Designing a minibinder against methionine--tRNA ligase

Target, methionine--tRNA ligase from Nitrososphaeria (possibly a single domain): MSKEVPFEEFSRLDIRIGKIVDAQQIAGSKKLIKLTIDIGGVMKTSVAGIGDNYKPDQLSSKLVAIVTNLKPRKVFGIESEVMILAALDGPNVSILQPDKQVSAGSKVT

Starting binder, 79 residues: NEEEELEELLERLDEMMMKVGEVAEKIDDPEVQKAYDEFDDAYEDLMSRPLFSEEKLKKLMKAYKKFMKALKKWIKENQ

Modelled complex:
Amino acid sequence: MSKEVPFEEFSRLDIRIGKIVDAQQIAGSKKLIKLTIDIGGVMKTSVAGIGDNYKPDQLSSKLVAIVTNLKPRKVFGIESEVMILAALDGPNVSILQPDKQVSAGSKVT
Amino acid sequence: NEEEELEELLERLDEMMMKVGEVAEKIDDPEVQKAYDEFDDAYEDLMSRPLFSEEKLKKLMKAYKKFMKALKKWIKENQ
Repeated sequence: MSKEVPFEEFSRLDIRIGKIVDAQQIAGSKKLIKLTIDIGGVMKTSVAGIGDNYKPDQLSSKLVAIVTNLKPRKVFGIESEVMILAALDGPNVSILQPDKQVSAGSKVT
Repeated sequence: NEEEELEELLERLDEMMMKVGEVAEKIDDPEVQKAYDEFDDAYEDLMSRPLFSEEKLKKLMKAYKKFMKALKKWIKENQ
């Protein structure tokens, strides 16, 4: 597990701050929330397993760190285009947010 | 290649989840619903992160077998 990763491999990830503009519980799912995320004028969909810790109405307008360049995949029949980043602490899931206010689309390094 | 194989697996897992969910929605049986809940928990755990693990996949397949067993029992009892 603990193999070192060259900086070049890390730098291939496109990580940005997105703004959650809509969040909906996915019908038939306990944990999955469909997020619509603004990445500086481009809207992307993320399906995130954070429903045990967040209700959809708590997520609107929040900023979150996202990985934008993973290959899209279908989850519960929905195409998930980007992945939000969250800390996992046992049963606790906490989305990663910028400490200070930044614009949607801001690069994360 | 491995990337294409993963994409195909993910597509098949999504199809399986959709079919199992459709069937379970129509069945008012405690054992079927409990097995569905376990399958759904395993599916959502596997699909909520980008990196697959053999352990998560094994858990999902085990839960699928339990669901199919509960379903076959229900069908036999309701024919």

The target site combines strand residues L32, V47, A48, G49, R73, K74, V75, L88 and V93 with loop residues A27, G28, K30, K31, F76, G77 and M83. It offers hydrophobic side chains, positive charges and glycines that leave the backbone accessible.

All structures and binding outcomes here are computed predictions, with no experimental measurement behind them. Each variant is made from, and compared with, the best design so far, called the template. Mutations always belong to the binder. The starting design has no reliable placement on the target, so its contacts cannot be assigned.

1. Problem: What follows from E44->L, which replaces an acid in helix 2 with a hydrophobic side chain? Solution: Predicted binding is weaker, and the template stays. The variant also lacks a reliable placement, so no contact explains the loss.

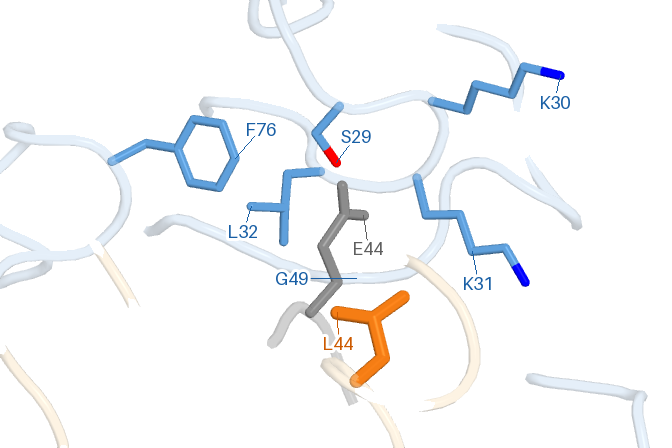
E44->L with target S29, K30, K31, L32, G49 and F76; close-ups show the old side chain in gray, the new one in orange and target residues in blue. Throughout, dashed lines are the polar contacts of just the one model drawn; the text goes by what most predictions agree on, which may be fewer bonds.

2. Problem: E3->P/M17->Q puts a proline near the start of helix 1 and a polar amide further along. How does the pair fare? Solution: It ranks about level with the template and is not kept. How the binder sits remains uncertain.

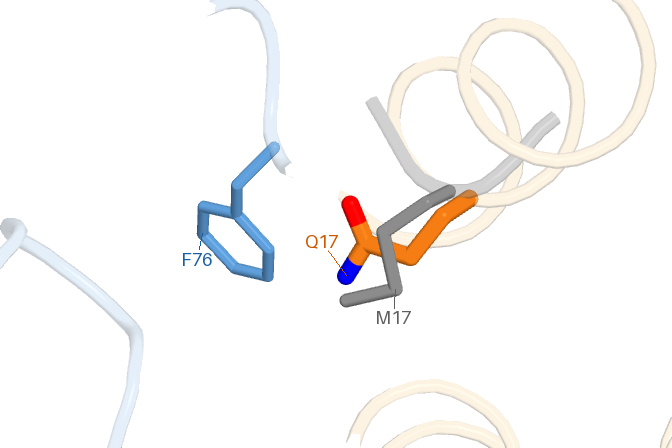
M17->Q with target F76.

3. Problem: What does M18->Y do by exchanging a flexible helix 1 side chain for an aromatic ring? Solution: Computed binding goes down, so methionine stays. Without a dependable pose, the cause is unknown.

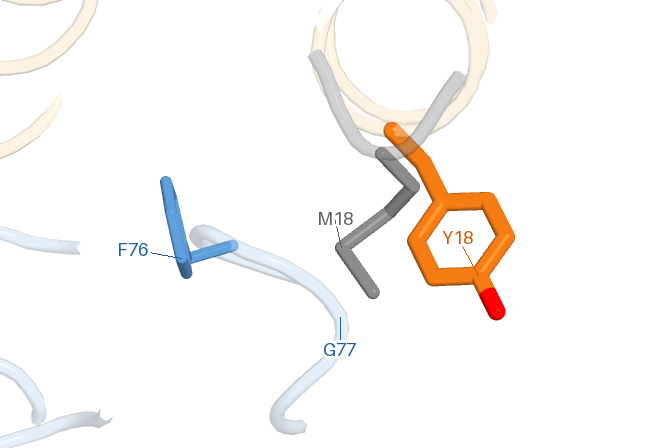
M18->Y with target F76 and G77.

4. Problem: E7->H/S48->K removes an acid from helix 1 and adds a positive charge to helix 2. What is the effect? Solution: The variant ranks lower and has no settled pose. A more positive binder might suit this lysine-rich site poorly, but no contacts confirm that.

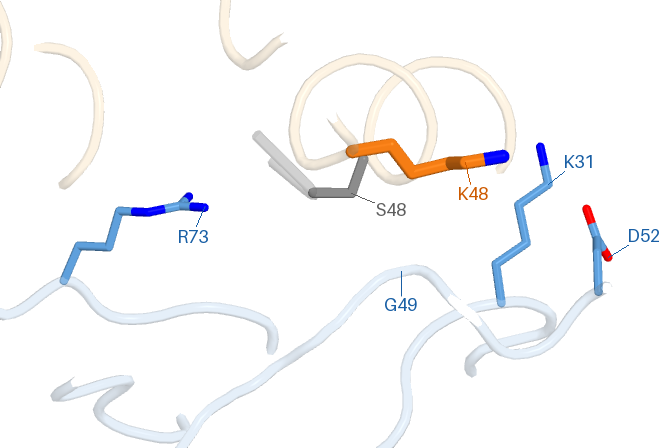
S48->K with target K31, G49, D52 and R73.

5. Problem: How does the design respond to M17->W/E44->K, a large ring in helix 1 plus a charge reversal in helix 2? Solution: The pair is predicted to diminish binding and is dropped. The placement stays unclear, and neither mutation can be singled out.

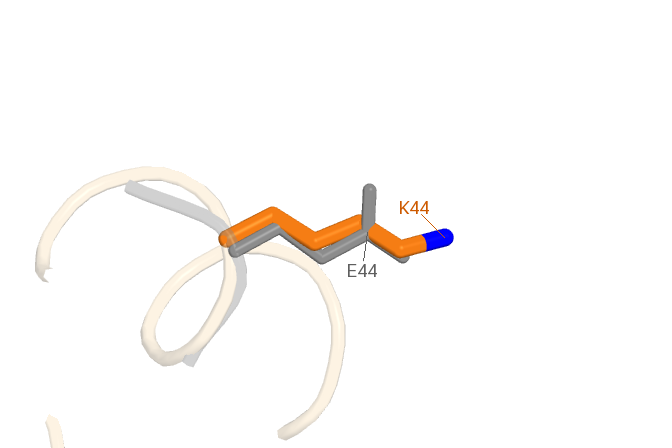
E44->K, with the old binder laid onto the new pose and no target residue near enough to draw.

6. Problem: D14->Y/M47->Y places a tyrosine on each of the first two helices. Where does it rank? Solution: Predicted binding is essentially unchanged, and the template stands. The added rings yield no well-defined interface.

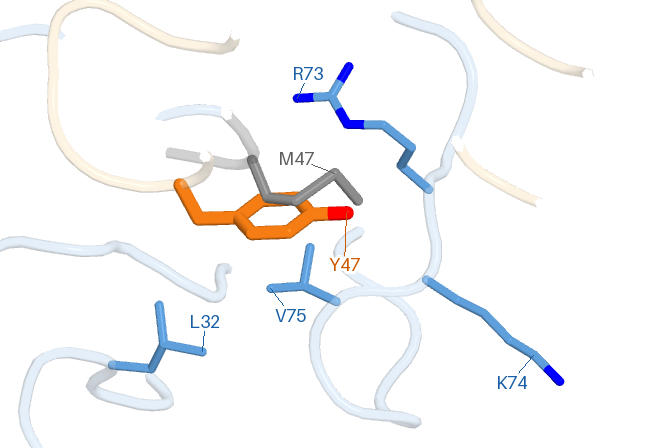
M47->Y with target L32, R73, K74 and V75.

7. Problem: What happens when D14->A/R49->Q neutralizes an acid in helix 1 and an arginine in the loop after helix 2? Solution: Computed binding falls, and both mutations are discarded. The pose is too uncertain to suggest why.

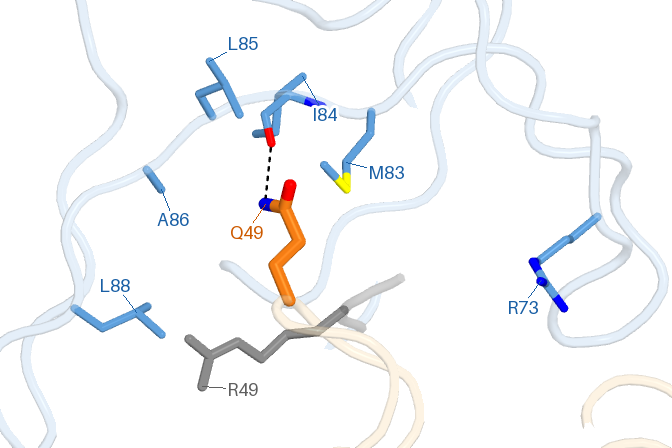
R49->Q with target R73, M83, I84, L85, A86 and L88.

8. Problem: D14->V/E44->L trades acids on helices 1 and 2 for branched hydrophobic residues. What results? Solution: The variant ranks lower, again without a trustworthy pose. This agrees with E44->L alone, though the valine's share is unknown.

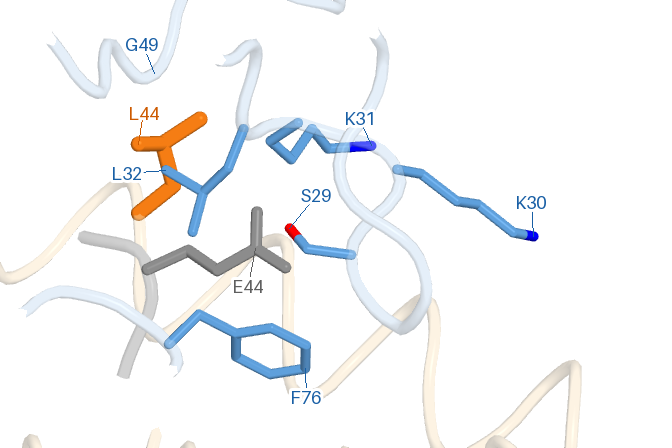
E44->L with target S29, K30, K31, L32, G49 and F76.

9. Problem: How does D14->I/D37->W/E44->Y fare, with bulky residues replacing one acid in helix 1 and two in helix 2? Solution: Predicted binding is weaker, so the starting design remains the template. There are no reliable contacts to interpret.

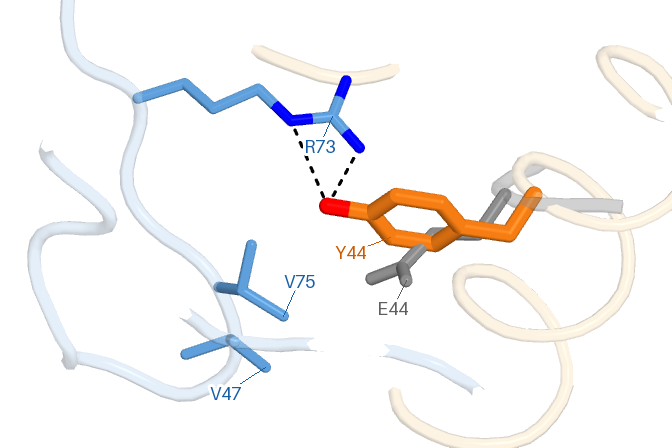
E44->Y with target V47, R73 and V75, the old binder laid onto the new pose.

10. Problem: What follows from S48->T, which adds a methyl group to a small polar residue late in helix 2? Solution: Predicted binding is stronger, and the variant becomes the template. The binder now takes a definite pose, with its T48 resting against target V47 and V75. Threonine plausibly gives these valines a little more nonpolar surface while retaining the hydroxyl.

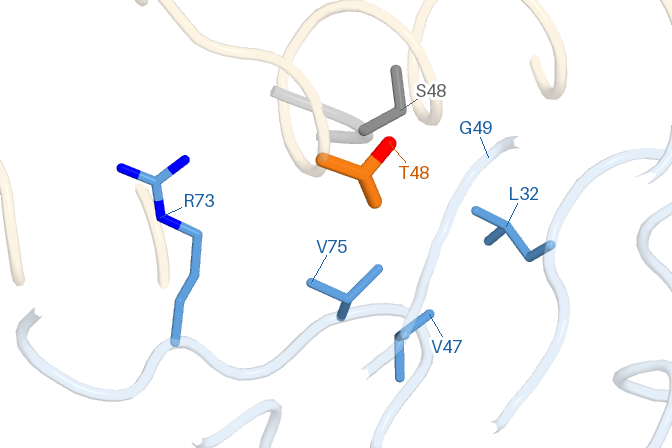
S48->T with target L32, V47, G49, R73 and V75.

11. Problem: D14->N/G21->Y alters helix 1. In the new template, binder D14 lies against target K74 and hydrogen-bonds to the backbone of target F76 and G77, while binder G21 has no lasting contact. What is the effect? Solution: The modelled interface improves greatly, and both mutations are carried forward. Binder N14 keeps the aspartate's contacts, and Y21 reaches target A27, G28 and F76. In helix 2, binder Y43 now meets target F76, and binder E44 hydrogen-bonds to target S29 and the K31 backbone. Binder D40 lets go of target S29, and binder D41 loses its salt bridge to target K31. The new ring probably fills space that glycine leaves empty, but neither mutation is tested alone.

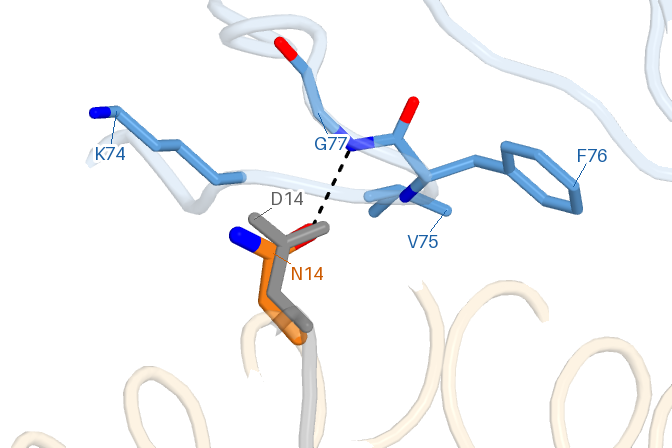
D14->N with target K74, V75, F76 and G77.

12. Problem: What does M17->H do at a helix 1 position that presses against target F76? Solution: Computed binding goes down, and methionine stays. Histidine still touches target F76, but binder Y43 loses that ring, binder M18 leaves target G77, and binder E44 loses its hydrogen bond to target S29. Binder D40 and D41 regain their earlier contacts. A rigid, polar ring may fit beside target F76 less well than flexible methionine, disturbing its neighbours.

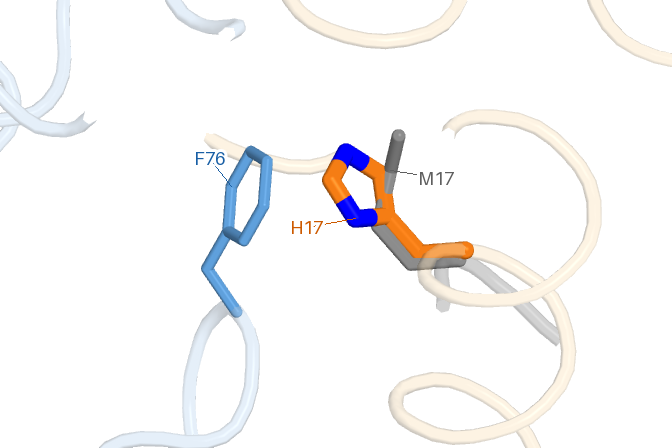
M17->H with target F76.

13. Problem: E7->M/M17->L changes two helix 1 residues, the first salt-bridged to target K71 and the second touching target F76. Where does it rank? Solution: It ranks far lower and is set aside. Binder M7 leans on target R73, binder L17 still meets target F76, and binder D41 pairs with target K31. The lost bridge to target K71, leucine's branched shape, or both could account for the drop.

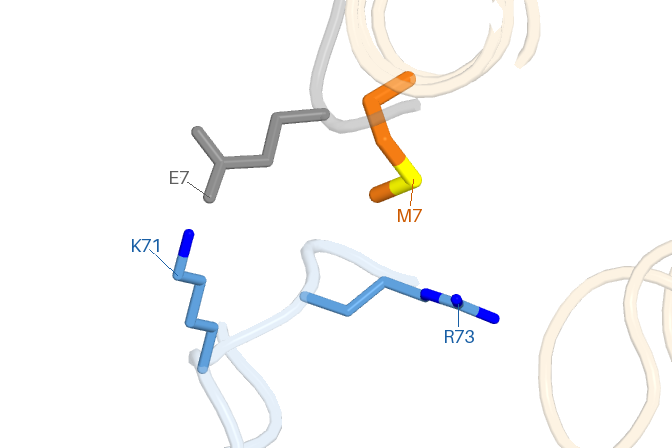
E7->M with target K71 and R73.

14. Problem: L10->R/D37->S/E44->A spans helices 1 and 2. Binder L10 touches target R73, and binder D37 forms a salt bridge with target K30. Binder E44 lies against target K31 and L32, hydrogen-bonding to target S29 and the K31 backbone. What results? Solution: The trio is predicted to boost binding and enters the template. Binder A44 keeps the packing without the hydrogen bonds, while binder D40 regains target S29 and binder D41 bridges to target K31. Binder S37 only grazes target K30. Binder R10 rests on target R73 despite their like charges, and the binder's M47 backbone loses its hydrogen bond to that target arginine. Alanine may let helix 2 sit more snugly, consistent with the lower ranks of variants carrying leucine, lysine or tyrosine there. Still, no mutation is isolated, and the contacts explain the gain only partly.

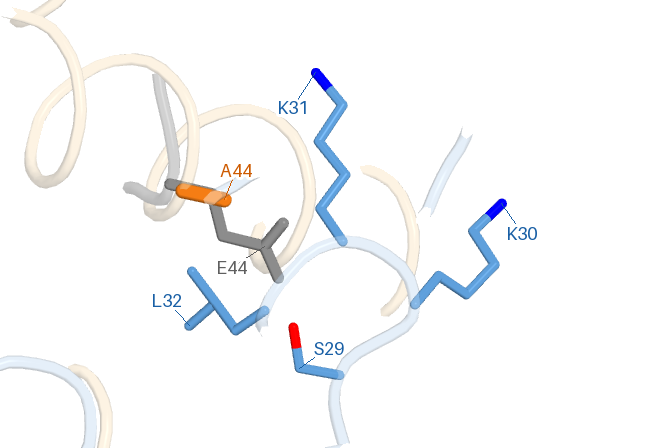
E44->A with target S29, K30, K31 and L32.

15. Problem: D40->S shortens a helix 2 residue that touches target S29 and hydrogen-bonds to both it and the target's K30 backbone. How does the design respond? Solution: Computed binding goes up, and the serine is kept. It merely brushes target G28. The salt bridge to target K31 passes from binder D41 to D45, and binder D41 no longer sits close to the acidic target D52. Relief of that repulsion may outweigh the lost hydrogen bonds.

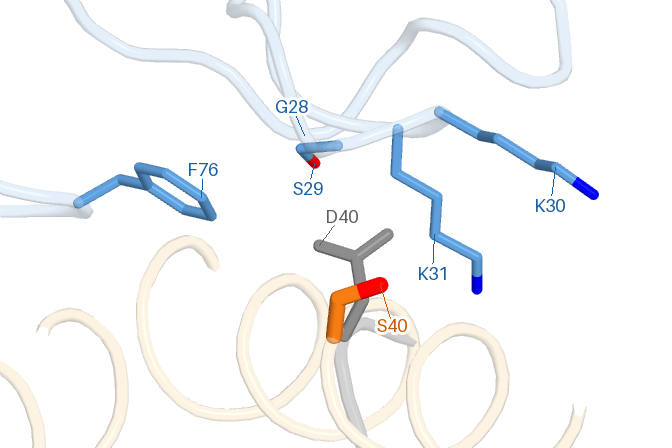
D40->S with target G28, S29, K30, K31 and F76.

16. Problem: L6->I/M17->H/M18->L lies wholly in helix 1. Binder L6 has no consistent target contact, both methionines touch target F76, and binder M18 also meets target G77. What happens? Solution: The modelled interface deteriorates sharply, and the template stands. Binder H17 and L18 keep the same partners, and I6 gains none. Binder Y21 and Y36 lose target G28, with binder Y36 bonding to the target's A27 backbone instead. New hydrogen bonds join binder S40 to target S29 and the binder's R49 backbone to target R73. The fit against the target loop around G28 appears to suffer.

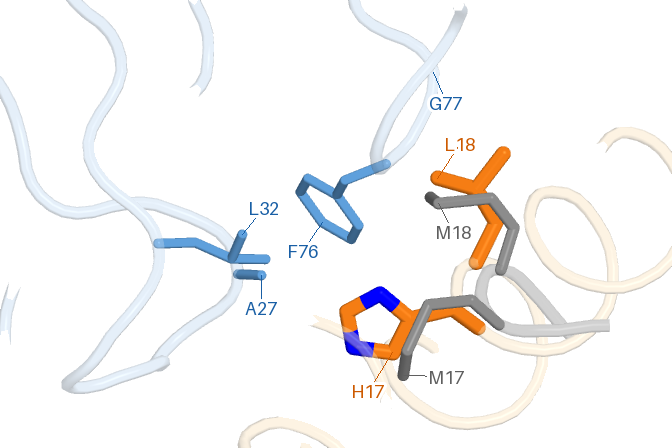
M18->L and M17->H with target A27, L32, F76 and G77.

17. Problem: E8->A/M17->H/M18->L changes the same methionines beside target F76 and G77, along with a helix 1 acid that has no regular target partner. Where does it rank? Solution: Predicted binding is much weaker, and nothing is kept. Binder A8 makes no steady contact, while H17 and L18 retain their partners. Binder Y21 and Y36 again lose target G28, and the hydrogen bonds to target A27 and R73 reappear. The repeated pattern suggests that the shared methionine replacements are responsible.

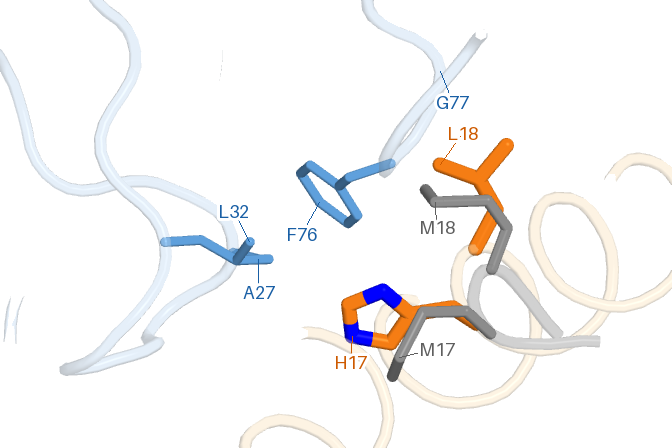
M18->L and M17->H alongside target A27, L32, F76 and G77.

18. Problem: What follows from E2->R/F67->Y, at positions in helices 1 and 3 with no lasting target contact? Solution: Computed binding holds about steady, and the template is retained. Neither new side chain engages the target, which probably explains the indifference.

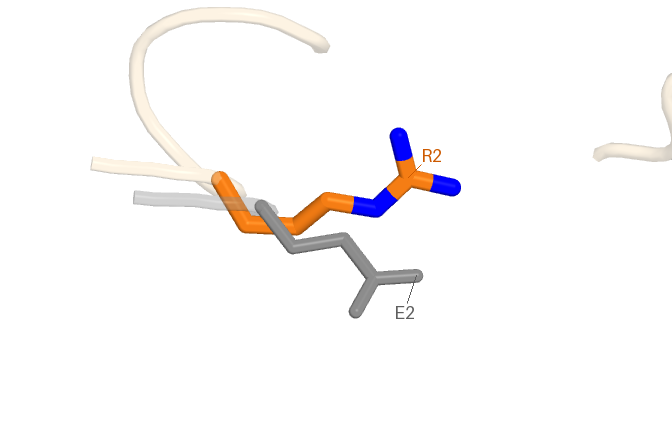
E2->R, with no target residue near enough to draw.

19. Problem: M17->H/S53->D changes a methionine touching target F76 and a binder loop serine with no stable target partner. How does it fare? Solution: It ranks far lower and is dropped. Binder H17 still meets target F76, binder D53 finds no partner, and binder S40 gains a hydrogen bond to the target's G28 backbone. Histidine is the likelier cause, given variant 12, but these contacts do not explain the size of the loss.

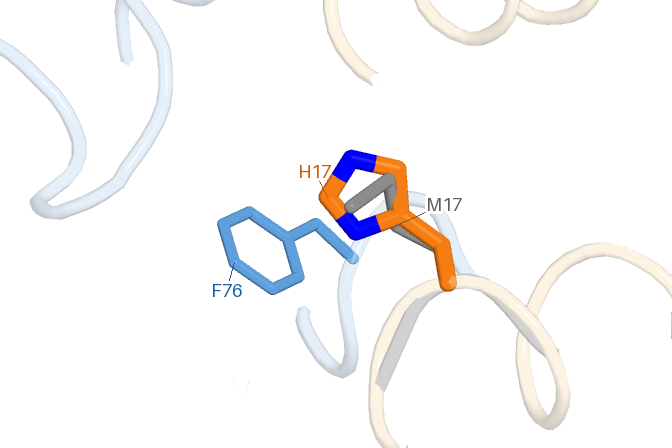
M17->H beside target F76.

The best design is variant 15, which carries L10->R/D14->N/G21->Y/D37->S/D40->S/E44->A/S48->T. It ranks far higher than the starting design, and its interface is predicted with confidence.

Final binder: NEEEELEELRERLNEMMMKVYEVAEKIDDPEVQKAYSEFSDAYADLMTRPLFSEEKLKKLMKAYKKFMKALKKWIKENQ

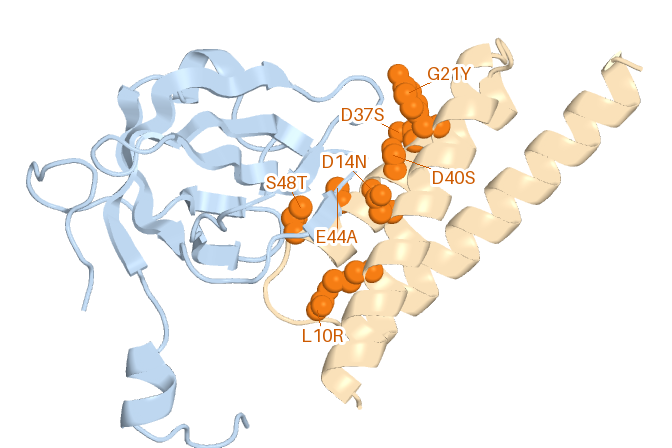
The whole final complex, with the target in pale blue, the binder in pale orange and side chains that differ from the start as orange spheres.

The predictions favor a binder that surrounds target F76 with flexible hydrophobic and aromatic side chains, here M17, M18, Y21 and Y43. They also favor polar groups that reach exposed target backbone: binder N14 bonds to target F76 and G77, binder Y43 to target F76, binder Y36 to target G28, and binder R49 to target G49 while also resting on target L88.

Along helix 2, the favored design uses small residues. Binder S40 sits by target G28, binder A44 against target K31 and L32, and binder T48 ends up against target A48 and G49. Binder D45 supplies an acid for target K31. Among the retained mutations, only those at positions 40 and 48 are supported individually. The others arrive in groups, so binder R10 beside target R73 is no argument for pairing like charges.

The predictions disfavor histidine at binder position 17, tyrosine at 18 and leucine at 44, although the last two are tested only without a reliable pose. With less certainty, they advise against other replacements of the two methionines, other large residues at 44, and an acid held close to target D52.